User: The target is the UPF0250 protein KDF62_15065 from Pseudomonadota.

Target sequence: MHEESIIEYPCDFPIKIMGKAEQDFARVALGIVKHHAPDFDEATMEIRASKGGNYLSITCTIRATSRRQLDQLYCALTEHPMVSVVL

Starting nanobody, numbered sequentially: QVQLVESGGGVVQPGRSLRLSCAASGFTFPIEQMGWYRQAPGKQRELVARIFTRVGITNYADSVKGRFTISRDNSKNTMYLQMNSLKPEDTAVYYCAAITLITEDELYRYWGQGTQVTVSS

Co-folded model of the target and the binder:
Amino acid sequence: MHEESIIEYPCDFPIKIMGKAEQDFARVALGIVKHHAPDFDEATMEIRASKGGNYLSITCTIRATSRRQLDQLYCALTEHPMVSVVL
Amino acid sequence: QVQLVESGGGVVQPGRSLRLSCAASGFTFPIEQMGWYRQAPGKQRELVARIFTRVGITNYADSVKGRFTISRDNSKNTMYLQMNSLKPEDTAVYYCAAITLITEDELYRYWGQGTQVTVSS
């Protein structure tokens, strides 16, 4: 039996996006997030550098409205070459 | 001690099925992602399927969509890959992988030892 998600929609859903610390990375990640969650407030985006400074970790808390929205967002993030990890 | 142990590999004829298992143990941080990767001789290791554990979303490589299914059991310590309609192109060593997040900025990726899948007549 497959374990199903217990997420109740709508909810505030934090997504962590990691990639190389390049100047465009945060802008690219934000663009993808806003495409799939147009109500995302970019002022709330959290950006942190990794311990060695080679990677950025971006946390976007979106209002998730459905499983399909999250599926599409995760797919878009994971397919982008600048994105190393999505959690 | 963190371990990922794969099982279920073998030699099968085209069109048949196999089910791979990956037993995870020793993790002290939550597993954020688990997945299956494969590597055929002379090729780079490639993603086959993964599951994002918090949300339950799955991703598949295009070459396996509709044929392979990734799943986790209720224990959350074992992941499976059901491989149906196997083709010779699926011949590879299959690796289980897991990602944990130690701090906001620090992730670790763990690999199993791999299990051989051979599809041939």

Reply: Every structure here is modeled, and each effect on binding is a prediction, not a measurement.

User: How does the binder fare with V55P and I57L?

Reply: The mutant scores below the starting design, which remains the incumbent. Binder V55 originally rests against target I7 and F13, and I57 against the target's helical R67, L70, D71 and Y74. The mutant has no reliable placement. Proline may distort CDR2, but neither substitution is tested alone.

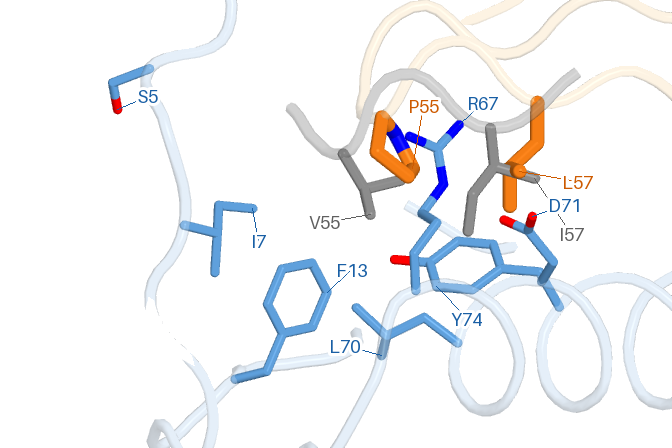
V55P and I57L near target I7, F13, L70 and Y74, with old side chains gray, new ones orange and target residues blue. In every panel, a dashed line is a polar contact in that particular model; the text follows the consensus of the predictions, so the two can differ.

User: What about G56Q with D105Y?

Reply: That is a predicted loss. In the incumbent, the G56 backbone hydrogen-bonds to target R67, and D105 touches target S50. Larger side chains could crowd either site, but the mutant's pose is too uncertain to tell.

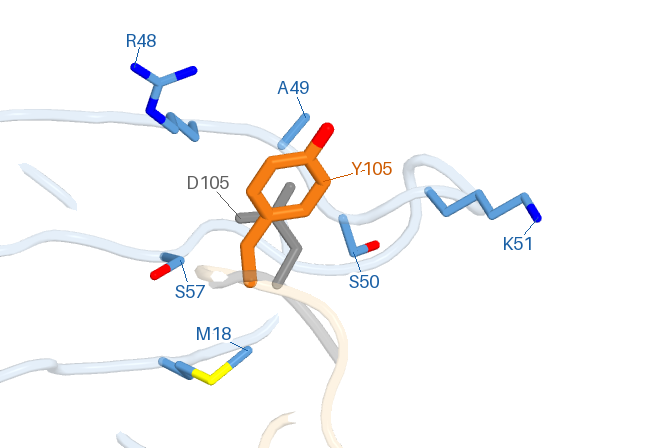
D105Y beside target R48, A49, S50 and K51.

User: And F52Q, V55W and I99W?

Reply: Together they score below the incumbent. Binder F52 lies against target Y74, T78 and V86, a largely hydrophobic patch that glutamine probably suits less well. The tryptophans add bulk where V55 meets target I7 and F13 and where I99 grazes target V85 and L87. No dependable new contacts emerge.

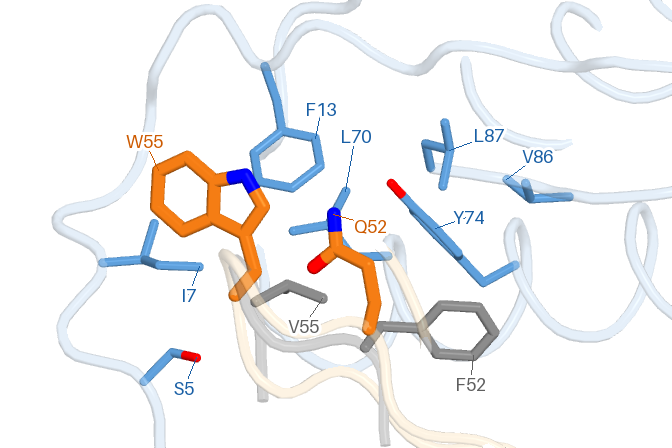
V55W and F52Q near target I7, F13, Y74 and V86.

User: What do V55A and T58A do?

Reply: They bring a large predicted gain, and this mutant becomes the incumbent. Binder A55 keeps the contact with target F13 and trades target I7 for Y74. Its methyl group may fit more comfortably by those aromatic rings. Binder position 58 has no stable contact before or after, though an indirect contribution is possible.

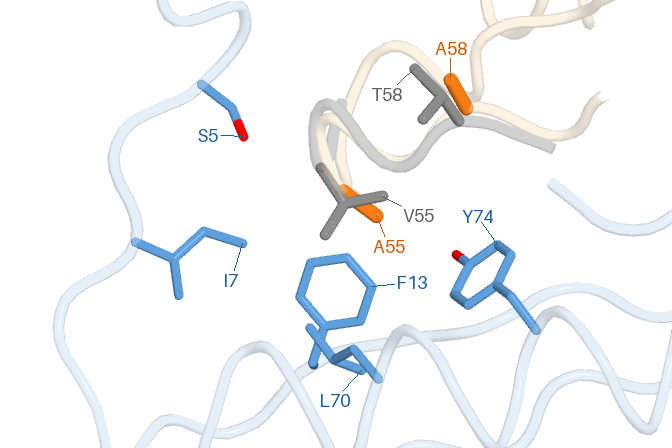
V55A and T58A with target I7, F13 and Y74.

User: On that background, what about I57V, I99E and E104Y?

Reply: This mutant scores far below the incumbent. Binder V57 still meets target L70, D71 and Y74, but E99 gives up a faint touch on target V85 and L87. Y104 loses the backbone hydrogen bond to target K16 and only skims its surroundings, while binder L107 leaves target M18. New contacts from binder Q33 and D105 apparently do not compensate.

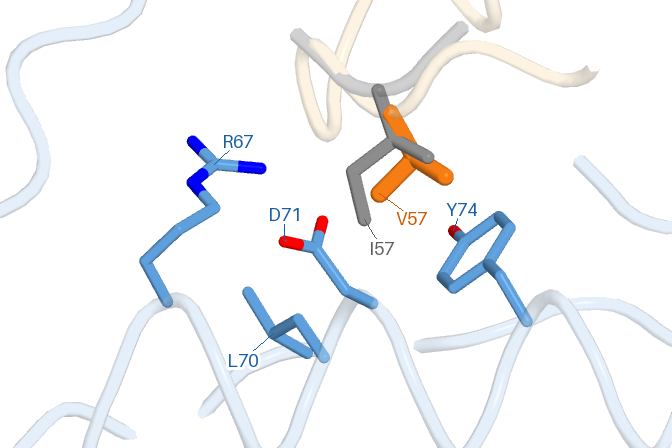
I57V against target R67, L70, D71 and Y74.

User: How about Q33F, R54V and I57Y?

Reply: The predicted loss is large. Binder Q33 hydrogen-bonds to the target backbone at V86, and R54 does so at target P14 and L87. Phenylalanine and valine side chains cannot make those bonds, and Y57 may crowd the target helix. This is inference, since the mutant cannot be placed reliably.

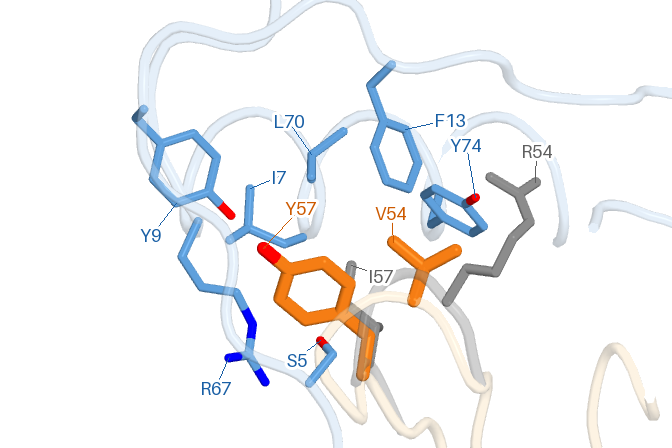
I57Y and R54V laid onto the incumbent's pose, near target F13, R67, L70 and Y74.

User: What happens with R50H, I51K and I57N?

Reply: They score far below the incumbent, whose R50 touches target T78, I51 target E4, and I57 target L70, D71 and Y74. The new arrangement is uncertain, but polar asparagine seems a poor replacement for hydrophobic packing on that helix.

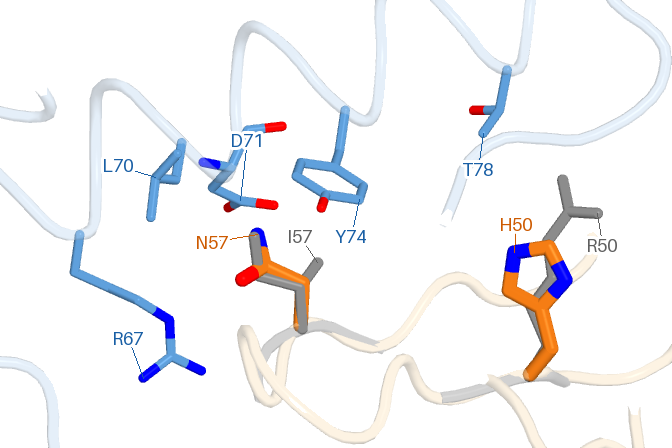
I57N and R50H laid onto the incumbent's pose, beside target L70, D71, Y74 and T78.

User: And I51H, F52L and D105S?

Reply: A large predicted loss follows. Binder H51 no longer reaches target E4, and L52 keeps target Y74 but exchanges T78 and V86 for L87. Binder S105 and E106 gain hydrogen bonds to the target backbone at A49 and K51. Losing the phenyl ring's coverage may outweigh these additions.

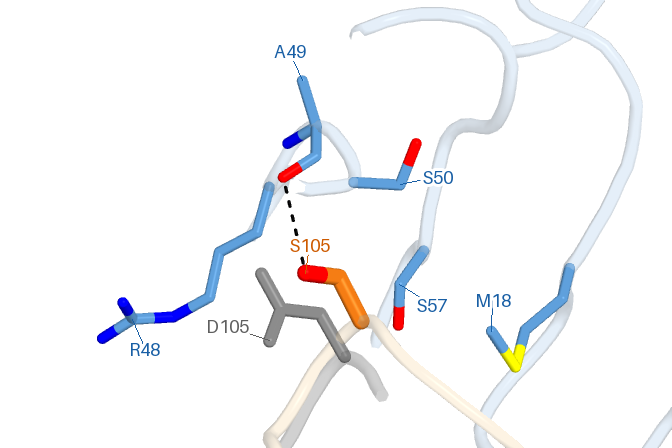
D105S near target R48, A49 and S50.

User: What about T53L, I57L and L107T?

Reply: This mutant scores far above the incumbent and replaces it. Binder L57 adds target R67 to L70, D71 and Y74, perhaps because leucine branches farther from the backbone. L53 drops a glancing contact with target E4 and S5, and T107 keeps target M18 but releases V85. Better helix packing is plausible, though no single substitution can take the credit.

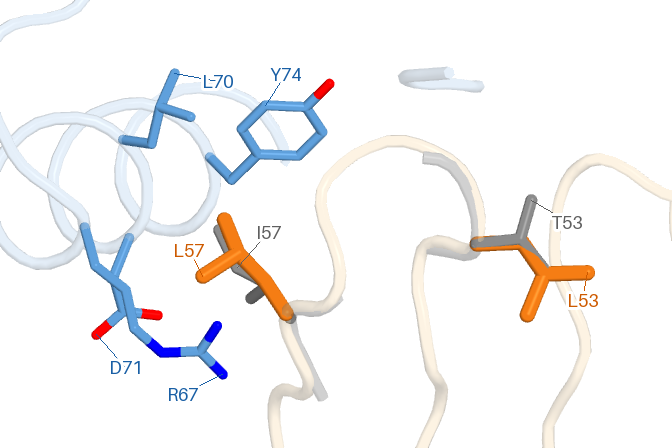
I57L and T53L with target R67, L70, D71 and Y74.

User: From there, how do Q33S, L57I and E104P fare?

Reply: They give a predicted loss. The shorter binder S33 loses the hydrogen bond to target V86, and I57 loses target R67. P104 preserves the backbone bond to target K16 but has no charge for the salt bridge that E104 makes with target R48.

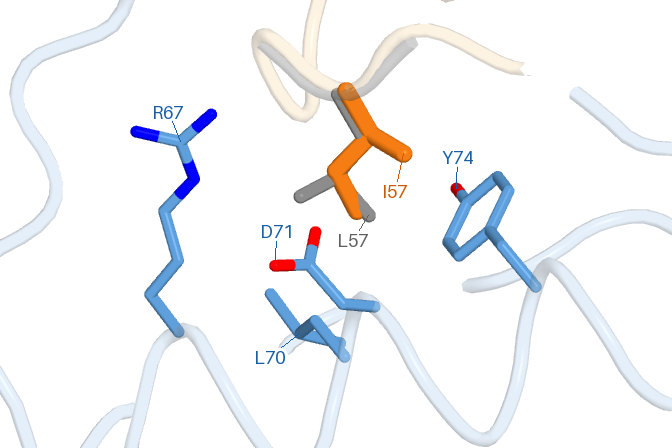
L57I beside target R67, L70, D71 and Y74.

User: What about F52I with R54V?

Reply: The pair scores far below the incumbent. It removes both the ring that covers target Y74, T78 and V86 and the arginine that leans on target F13 and bonds to the backbone of P14 and L87. Short, branched replacements probably lack the reach, though there is no trustworthy pose to check.

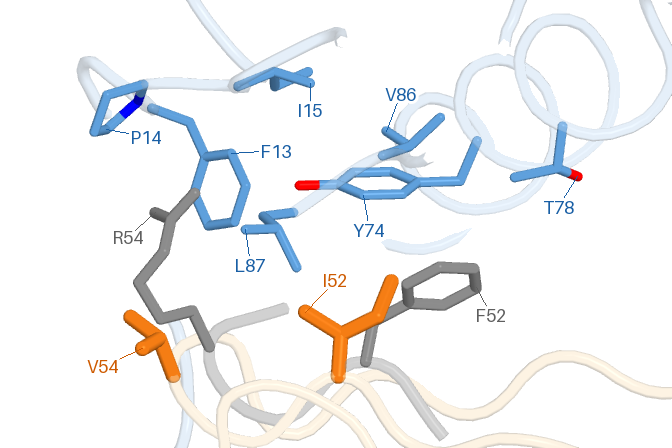
R54V and F52I near target F13, P14, Y74, V86 and L87.

User: And Q33E with D105F?

Reply: The result is a large predicted loss. Binder E33 only brushes target V86, consistent with a carboxylate being unable to donate glutamine's hydrogen bond, and binder F52 also loses that residue. F105 spreads from target R48 onto A49, S50 and S57 without rescuing the pair.

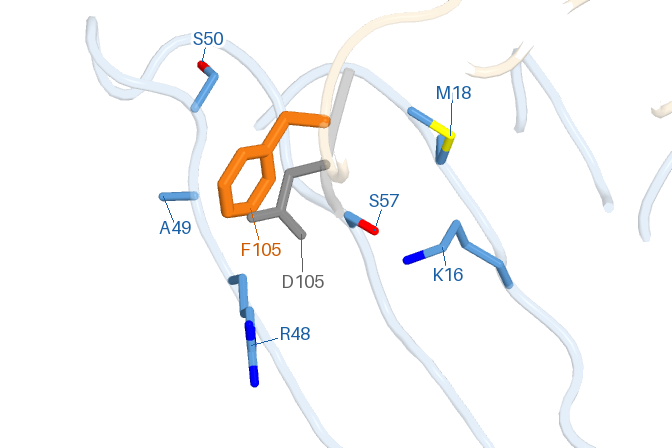
D105F against target R48, A49, S50 and S57.

User: What do R50S and E106Q do?

Reply: They score far below the incumbent. Binder S50 no longer reaches target T78, while Q106 still grazes target M18 but not K51. These modest contact changes do not explain so large a drop.

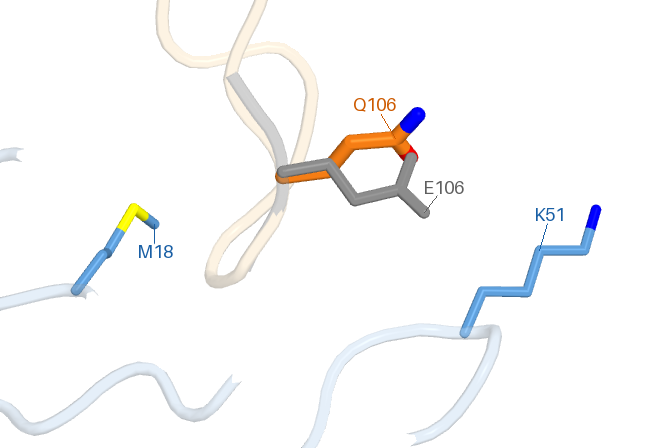
E106Q near target M18 and K51.

User: How about E32Y and E104G?

Reply: Here the predicted loss is large. Binder Y32 retains the contact with target L87, but G104 loses both the backbone bond to target K16 and the salt bridge to target R48. Binder D105 picks up a salt bridge with K16, yet glycine may leave CDR3 too flexible.

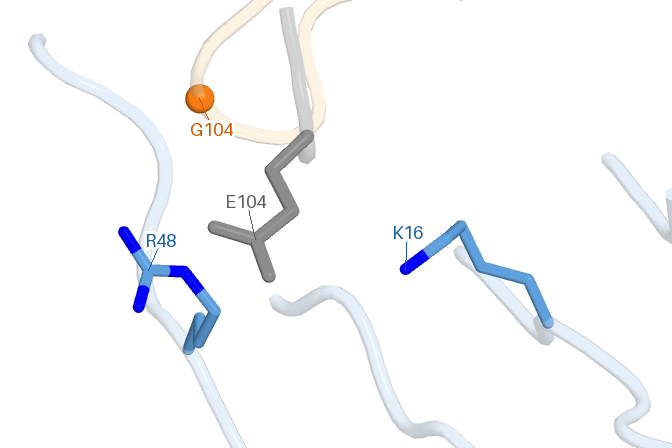
E104G beside target K16 and R48.

User: What happens with Q33R, L57I and E106D?

Reply: The mutant scores below the incumbent. Binder R33 keeps the bond to target V86 and adds packing on L87, and D106 bonds to the backbone of target K51. I57 again loses target R67, which fits a preference for leucine without isolating it.

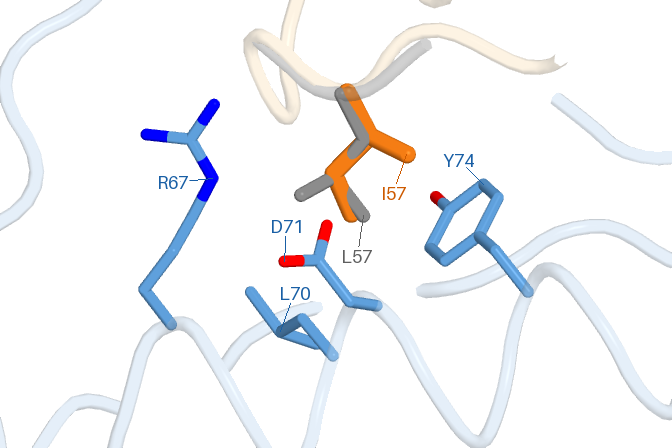
L57I with target R67, L70, D71 and Y74.

User: And A55W, D105S and T107V?

Reply: They produce a large predicted loss. Binder W55 keeps target F13 and Y74, reaches I7, and hydrogen-bonds to R67 and D71. However, binder L57 loses target R67 and L70, and binder R50 loses target T78, suggesting that the indole displaces its neighbors. S105 swaps packing on target R48 for a bond to the A49 backbone, while V107 stays on target M18.

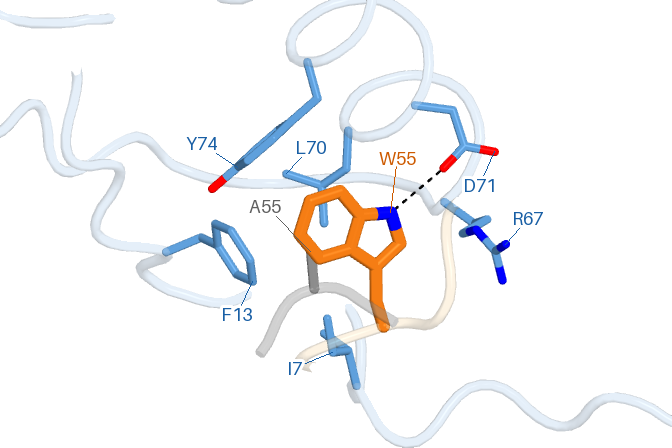
A55W among target I7, F13, R67, D71 and Y74.

User: Which design ranks highest overall?

Reply: The one carrying T53L, V55A, I57L, T58A and L107T. It scores far above the start, and its interface is modeled with confidence.

Its sequence: QVQLVESGGGVVQPGRSLRLSCAASGFTFPIEQMGWYRQAPGKQRELVARIFLRAGLANYADSVKGRFTISRDNSKNTMYLQMNSLKPEDTAVYYCAAITLITEDETYRYWGQGTQVTVSS

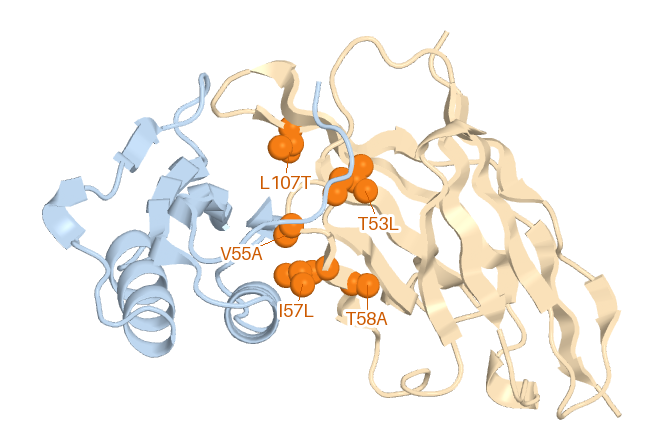
The whole complex, with the target pale blue, the binder pale orange and side chains that differ from the start as orange spheres.

User: What does this target want from a binder?

Reply: The predictions favor a closely fitted CDR2: aromatic F52 on target Y74, T78 and V86, small A55 by target F13 and Y74, and aliphatic L57 along target R67, L70, D71 and Y74. Binder G56 bonds to target R67, while binder R50 and N59 meet target T78.

They also favor hydrogen-bond donors that reach the target backbone, as binder Q33 does at V86 and binder R54 at P14 and L87. In CDR3, acidic E104 pairs with target R48 and bonds through its backbone to target K16, supported by L101 on target K16 and L87 and T107 on target M18.

Mutants score lower when they put bulk at binder position 55, remove the ring at 52, shorten 50 or 54, or give up the polar contacts at 33 or 104. Extra contacts alone do not ensure a predicted gain. Because the substitutions always come in groups, each preference remains an inference.